# Mutating a minibinder along one strand of a thioesterase

A phenylalanine sits midway along a β-strand of a Marinoscillum thioesterase, flanked by a histidine and an isoleucine. This strand and a nearby helix form the target site for a 90-residue minibinder. Every structure and binding outcome here is computed, with none measured in a laboratory.

Target sequence: MIPIQYIEEIKVSAGDLDELHHVNNVVYLKWVQLVAENHWRSAVSQTLQNQYIWVVLSHFIQYHKSAVLDDHLTLLTYVGEFEGVRSIRYVKIKRGTELIAEAKTEWCMLDAVTKRPKRVTDEVSQWFFKT

Starting binder: GSSDDFEEQLKEVLKEILENALKQIKKMKFTIKPDSTMVWVYPVLLYDDDDDEWKQVIIEVHVKRDPEDPDVLDVKIYVNGEKIAEFELR

A model of the two together, with the target as the first chain:
């Protein structure tokens, strides 16, 4: 099965920078989570969005290069797999063809009302892979 | 009291996270790129009996190759942004 990719473009602003004039590592995490949430909202119906929410269990992030003010970055994300109540999501952050950072995030799906973990079924997973 | 229970919960979670992170670091030791920094982030919720509330604790493990010795990895551990440990691995 081939993952469906989701892409967003952003521009680095002054508020994203640390005292060394590079993007703060916390901001990279913010972008990783935001692009994942936006992919979810774009991929599934409002009904599913009302039924389920996702929480982060862990991030593994590799910072290869620094980004700086006014850089134009591409955020590319996809779900690699679903297993039980969890998903493994990948994010790549690029400046042109240059890989700036990449992330592997483990997410847990919860019932939106009870907040209990819920097993991911084809009802959900089908929207993240090409037929 | 109950604050001691919260701190013991935190110590146990830190121990488990560190053990798991060290296993992953050992598996990746030879594939870590010289100029890259690797970070594991674990946002955990711990219950504080004194305050009757869940508190989030963010645990980070930062790893990079030592700039002066390529056979050495520098490891730093953070809890809620505060560095609590650092050491080297060969």
């Amino acid at each position: 099965m081939i993952p469906i990719q989701y892409i967003e473009e952003i521009k680095v602003s002054a508020g994203d920078l640390d005292e060394l004039h590079h993007v703060n590592n916390v901001v990279y995490l913010k972008w990783v989570q935001l692009v994942a949430e936006n992919h979810w909202r774009s991929a599934v119906s409002q009904t599913l969005q009302n039924q389920y929410i996702w929480v982060v269990l862990s991030h593994f992030i590799q910072y290869h290069k620094s980004a700086v003010l006014d850089d134009h970055l591409t955020l590319l994300t996809y779900v690699g797999e679903f297993e039980g109540v969890r998903s493994i999501r990948y994010v790549k952050i690029k400046r042109g063809t240059e890989l700036i950072a990449e992330a592997k995030t483990e997410w847990c799906m919860l019932d939106a009302v009870t907040k209990r973990p819920k097993r991911v079924t084809d009802e959900v997973s089908q929207w993240f892979f090409k037929t | 009291g109950s604050s001691d229970d919260f701190e013991e919960q935190l110590k146990e979670v830190l121990k488990e996270i560190l053990e798991n992170a060290l296993k992953q670091i050992k598996k990746m030791k030879f594939t870590i790129k010289p100029d890259s920094t690797m970070v594991w982030v674990y946002p955990v919720l711990l219950y504080d009996d004194d305050d009757d509330e869940w508190k989030q604790v963010i645990i980070e493990v930062h790893v990079k190759r030592d700039p002066e010795d390529p056979d050495v990895l520098d490891v730093k551990i953070y809890v809620n942004g505060e560095k609590i440990a650092e050491f080297e691995l060969r």

The binder's first strand pairs with the target's through backbone hydrogen bonds: binder Thr37, Val39 and Val41 meet target Tyr63, Ile61 and His59, respectively. Binder Met28, Met38 and Trp40 gather around the target's phenylalanine, Phe60. Each candidate mutates the running best, initially the starting binder, and is compared with it.

## Met38Gln and Val41Gln

Problem: What's the predicted effect of Met38Gln with Val41Gln on binding?

Solution: Strongly negative. Originally, Met38 touches target Phe60 and Gln62, while Val41 rests against His59. With both glutamines, the binder cannot be placed reliably, so there are no new contacts to interpret.

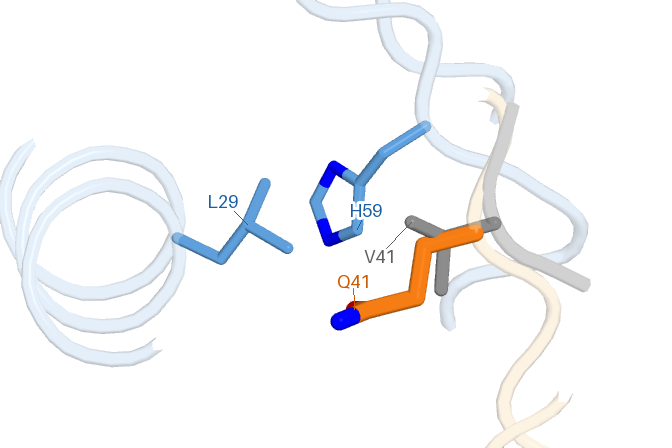
Val41Gln near target Leu29 and His59, with the old side chain gray, the new one orange and target residues blue. These views use one predicted model apiece and draw its polar contacts as dashes; the text follows the consensus of the predictions, so the two can differ.

## Ala21Val and Thr37Leu

Problem: Do Ala21Val and Thr37Leu sacrifice predicted binding strength?

Solution: No, predicted strength improves, and this candidate becomes the running best. Leu37 keeps threonine's backbone bond to target Tyr63 and adds side-chain packing, plausibly because leucine offers the ring more nonpolar surface. Position 21, in the binder's first helix, has no lasting target contact before or after, but may still contribute.

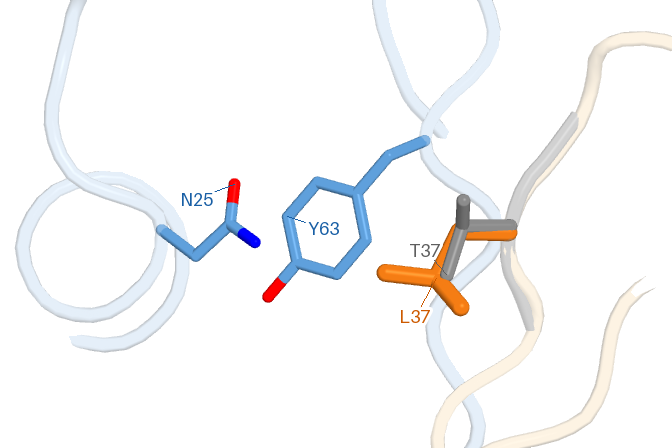
Thr37Leu beside target Asn25 and Tyr63.

## Met38Phe and Trp40Met

Problem: Say whether Met38Phe with Trp40Met hurts or helps modelled binding.

Solution: It hurts badly. Both positions still touch target Phe60, and Phe38 adds Ile61, but binder Ser36 loses its hydrogen bond to target His64. Methionine may be a poor substitute for tryptophan's broad, rigid ring, or Phe38 may crowd its neighbors.

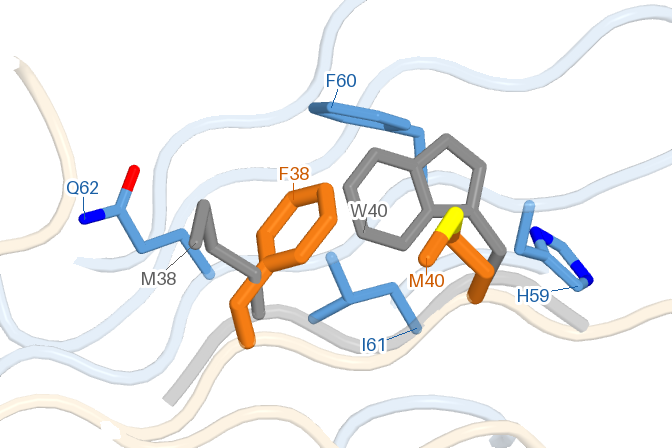
Met38Phe and Trp40Met with target His59, Phe60, Ile61 and Gln62.

## Val41Gln and Tyr42Gln

Problem: Is the Val41Gln/Tyr42Gln variant predicted to bind more strongly?

Solution: No, it appears to bind far more weakly. Gln41 keeps valine's contacts with target His59. Tyr42 lies against target Ser58, whereas Gln42 only grazes Leu57, and binder Trp40 picks up the serine. Losing a ring and a strand-favoring valine could both be costly.

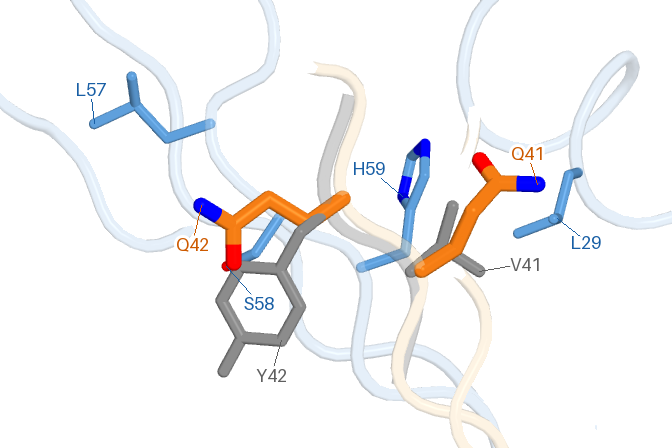
Val41Gln and Tyr42Gln with target Leu29, Leu57, Ser58 and His59.

## Val39Gln and Trp40Gln

Problem: How do Val39Gln and Trp40Gln affect predicted binding?

Solution: Very negatively. Gln39 keeps valine's contacts with target Ile61 and Tyr63 and adds a hydrogen bond to the tyrosine, though binder Ser36 loses its bond to His64. Gln40 still reaches target Phe60, but a polar amide probably covers that ring less well than tryptophan does.

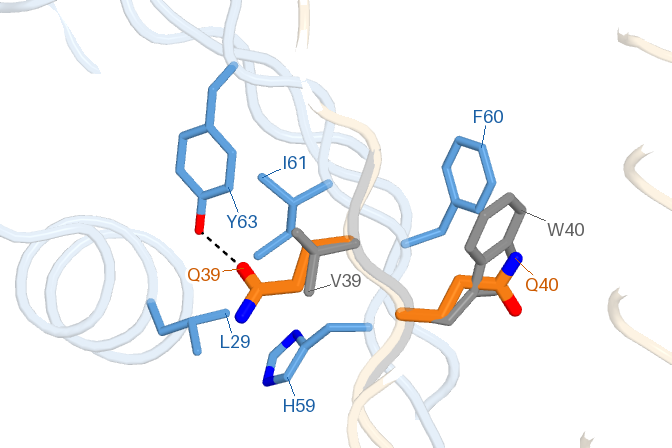
Val39Gln and Trp40Gln with target Leu29, His59, Phe60, Ile61 and Tyr63.

## Lys33Tyr and Val39Met

Problem: Do Lys33Tyr and Val39Met cost modelled binding strength?

Solution: Yes, some modelled strength is lost. In the binder's loop, Tyr33 touches target His64 just as lysine does. Met39 retains valine's contacts and extends its packing to target Leu29 and Ile61. These contacts don't explain the decline.

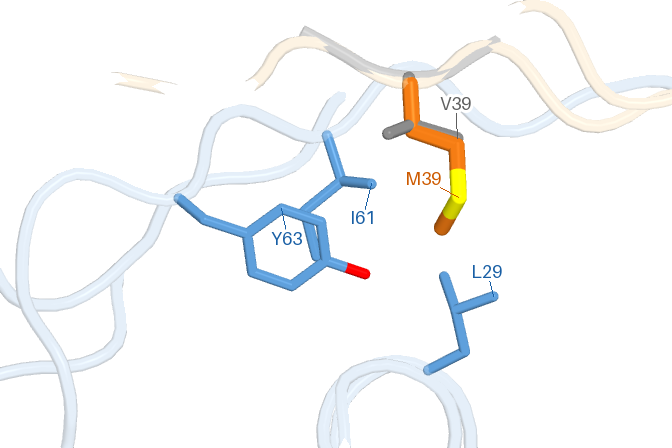
Val39Met among target Leu29, Ile61 and Tyr63.

## Ser36Thr and Leu37Thr

Problem: Does Ser36Thr with Leu37Thr hurt or help predicted binding?

Solution: Neither, and the running best stands. Thr36 keeps serine's hydrogen bond to target His64 and packs against Gln62 and His64. Meanwhile, Thr37 gives up leucine's packing on Tyr63, and binder Met38 loses touch with Gln62. Gains and losses may cancel.

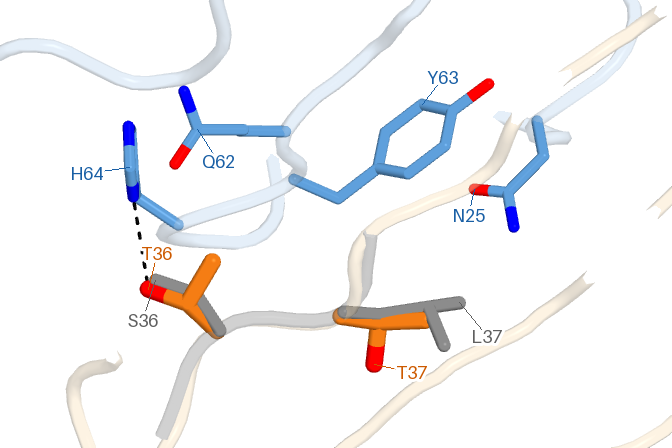
Leu37Thr and Ser36Thr with target Asn25, Gln62, Tyr63 and His64.

## Val39Asn and Val41Tyr

Problem: Is the Val39Asn/Val41Tyr variant expected to bind more strongly?

Solution: No, it appears to bind more weakly. Both residues preserve the valines' contacts, and Tyr41 also reaches target Leu29. The contacts offer no clear cause, although asparagine generally suits a β-strand poorly.

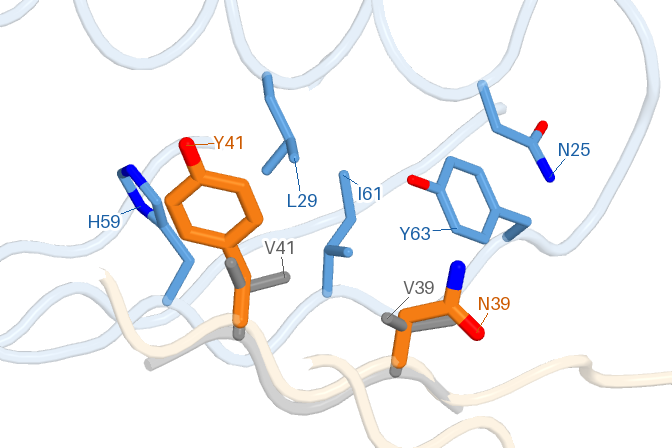
Val41Tyr and Val39Asn with target Asn25, Leu29, His59, Ile61 and Tyr63.

## Lys33Leu and Tyr42Asp

Problem: What's the computed effect of Lys33Leu with Tyr42Asp on binding?

Solution: Strongly negative. Lys33 and Tyr42 touch target His64 and Ser58, respectively, but the variant has no dependable docked position. Aspartate is short, charged and a poor strand former, making it a suspect, though Leu33 may share the blame.

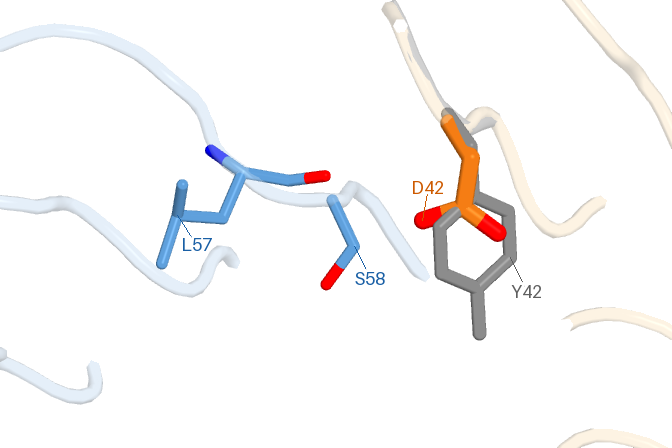
Tyr42Asp laid onto the earlier design's pose, near target Leu57 and Ser58.

## Leu37Ser and Trp40Ile

Problem: Do Leu37Ser and Trp40Ile sacrifice predicted binding strength?

Solution: Yes, a great deal of it. Ser37 holds the backbone bond to target Tyr63 but loses leucine's packing. Ile40 still touches target Phe60, so the result suggests that being nonpolar may not be enough to replace tryptophan.

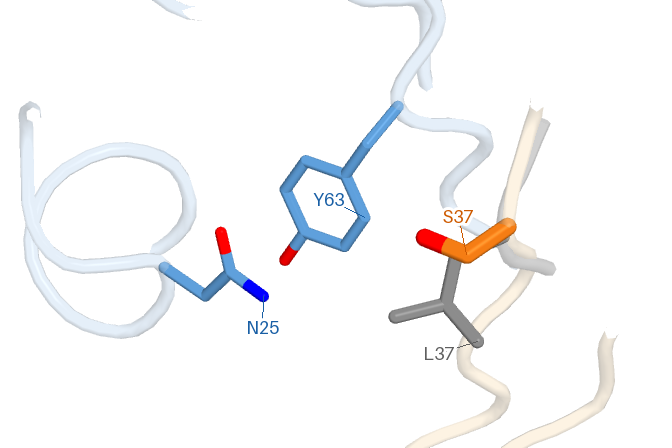
Leu37Ser beside target Asn25 and Tyr63.

## Asp35Asn and Tyr42Glu

Problem: Say whether Asp35Asn with Tyr42Glu hurts or helps modelled binding.

Solution: It hurts badly. Loop position 35 only brushes target Tyr63 and His64 in either form. Glu42 loses tyrosine's contact with target Ser58 and merely skims Leu57, while binder Trp40 takes up Ser58. The missing ring is the likelier cause.

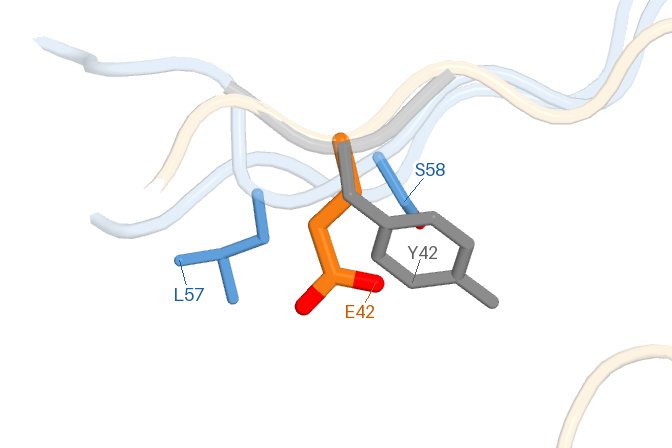
Tyr42Glu near target Leu57 and Ser58.

## Leu37Ser and Pro43Leu

Problem: Is the Leu37Ser/Pro43Leu variant predicted to bind more strongly?

Solution: No, it appears far weaker. Ser37 again gives up packing on target Tyr63. Unlike proline, Leu43 has a backbone NH, and it forms a backbone hydrogen bond with target Leu57, but proline's contact with Val56 disappears. The new bond apparently cannot offset thinner packing at both ends.

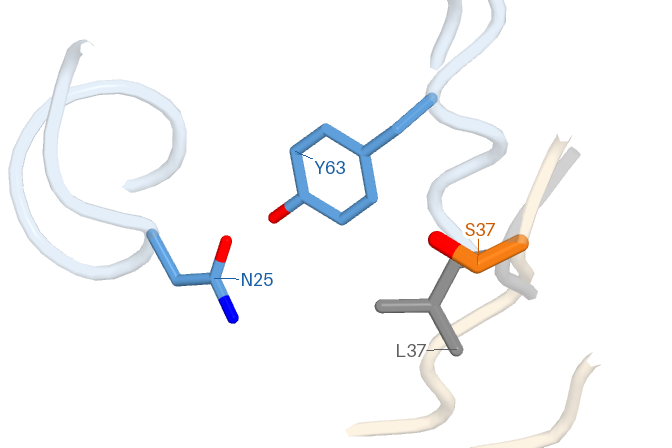
Leu37Ser with target Asn25 and Tyr63.

## Leu37Phe and Pro43Lys

Problem: What's the predicted effect of Leu37Phe with Pro43Lys?

Solution: Negative. Phe37 maintains leucine's contacts with target Tyr63. Lys43 trades packing on target Val56 for the backbone bond to Leu57, and binder Ser36 loses its bond to His64. Again, extending the strand pairing seems insufficient.

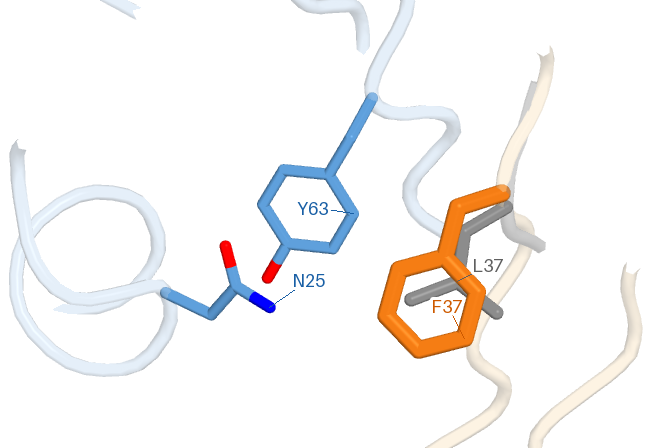
Leu37Phe beside target Asn25 and Tyr63.

## Val39Ala and Tyr42Glu

Problem: Do Val39Ala and Tyr42Glu give up computed binding strength?

Solution: Yes, computed strength falls sharply. Ala39 keeps the backbone bond to target Ile61 but no longer reaches Tyr63. Glu42 does touch target Ser58 this time, yet a flexible, charged side chain probably covers it less well than tyrosine's flat ring.

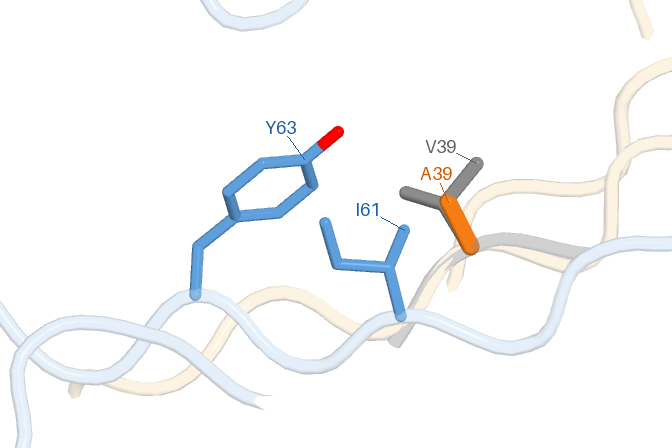
Val39Ala with target Ile61 and Tyr63.

## Ser36Val and Pro43Tyr

Problem: Does Ser36Val with Pro43Tyr hurt or help predicted binding?

Solution: It helps, and both mutations join the running best. Val36 exchanges serine's hydrogen bond to target His64 for packing against Gln62 and His64. Tyr43 makes the backbone bond to target Leu57 while keeping proline's Val56 contact and adding His59. Pairing and packing together may be what distinguishes tyrosine from leucine and lysine, though Val36 could share the credit.

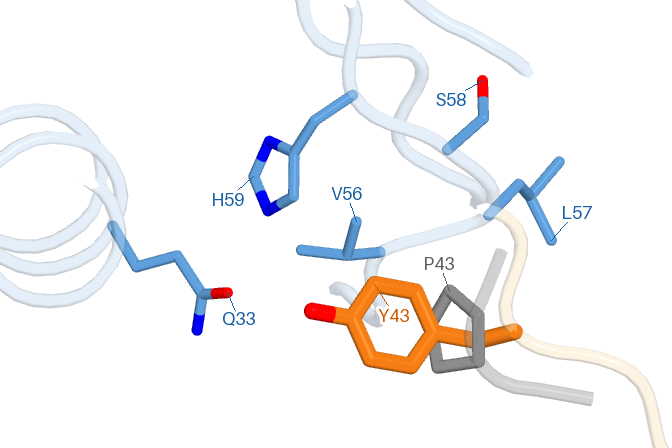
Pro43Tyr with target Gln33, Val56, Leu57, Ser58 and His59.

## Val41Ile and Tyr42Phe

Problem: Is the Val41Ile/Tyr42Phe variant predicted to bind more strongly?

Solution: No, it appears comparable, so neither mutation is kept. Ile41, β-branched like valine, preserves the contacts with target His59 and adds Leu29. Phe42 rests on target Ser58 as tyrosine does, suggesting that the ring matters more than the hydroxyl.

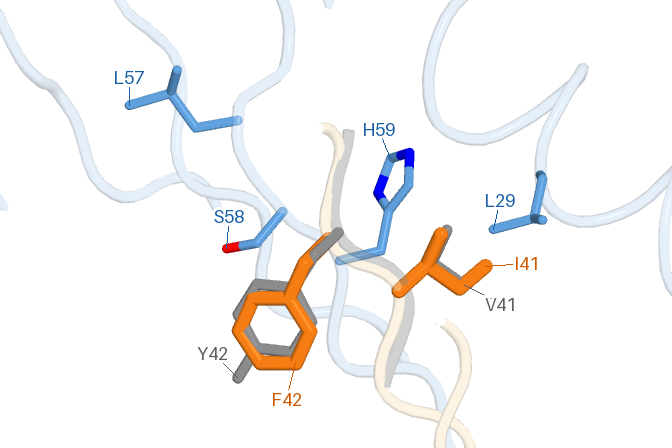
Val41Ile and Tyr42Phe with target Leu29, Leu57, Ser58 and His59.

## Met38Thr and Val39Ala

Problem: What's the modelled effect of Met38Thr with Val39Ala on binding?

Solution: About neutral, leaving the running best unchanged. Met38 now touches only target Phe60, whereas Thr38 also packs against Gln62 and hydrogen-bonds to it. Ala39 loses valine's packing on Tyr63, and binder Tyr43 gains a hydrogen bond to target Gln33. Alanine's tolerance here points toward Glu42 as the earlier culprit, although the new bonds may be compensating.

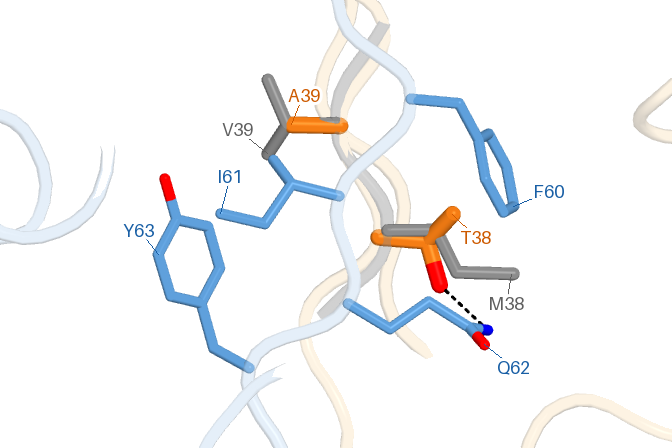
Val39Ala and Met38Thr with target Phe60, Ile61, Gln62 and Tyr63.

## Met38Gln and Trp40Ile

Problem: Do Met38Gln and Trp40Ile sacrifice predicted binding strength?

Solution: Yes, heavily. Both positions stay in touch with target Phe60, and Gln38 gains the same Gln62 contacts as threonine. That leaves the loss of tryptophan as the leading suspect, though glutamine at 38 also appears only in candidates that fare badly.

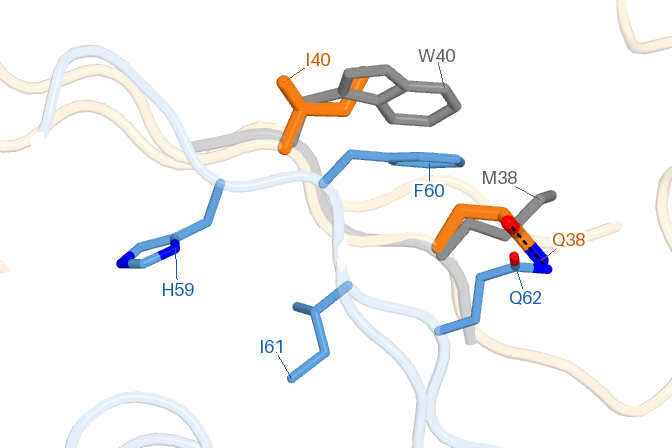
Met38Gln and Trp40Ile with target His59, Phe60, Ile61 and Gln62.

## What this target wants from a binder

The overall best design carries Ala21Val, Ser36Val, Thr37Leu and Pro43Tyr. It is predicted to bind far better than the start, with a confidently modelled interface.

Final binder: GSSDDFEEQLKEVLKEILENVLKQIKKMKFTIKPDVLMVWVYYVLLYDDDDDEWKQVIIEVHVKRDPEDPDVLDVKIYVNGEKIAEFELR

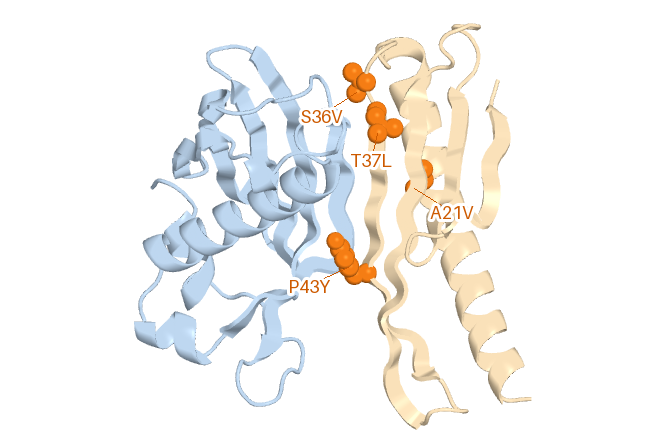
The final complex, with the target pale blue, the binder pale orange and side chains that differ from the start as orange spheres.

The predictions favor a strand whose positions 37, 39, 41 and 43 pair with the backbone of target Tyr63, Ile61, His59 and Leu57. Because mutations come in pairs, the side-chain preferences are inferences.

The clearest is for aromatic rings at binder positions 40 and 42. Trp40 covers target Phe60 alongside Met28 and Met38, while tyrosine or phenylalanine at 42 lies over Ser58. Every candidate that gives up either ring fares far worse.

At the strand's ends, the predictions favor valine at 36 against target Gln62 and His64, leucine at 37 against Tyr63, and tyrosine at 43 against Val56 and His59. In between, they favor compact side chains at 39 and 41: valine at both, with alanine tolerated at 39 and isoleucine at 41. Position 38 accepts methionine or threonine in the combinations tried.

They disfavor glutamine from 38 through 42, acidic residues at 42, serine at 37, and replacements for Pro43 that gain the backbone bond but abandon target Val56.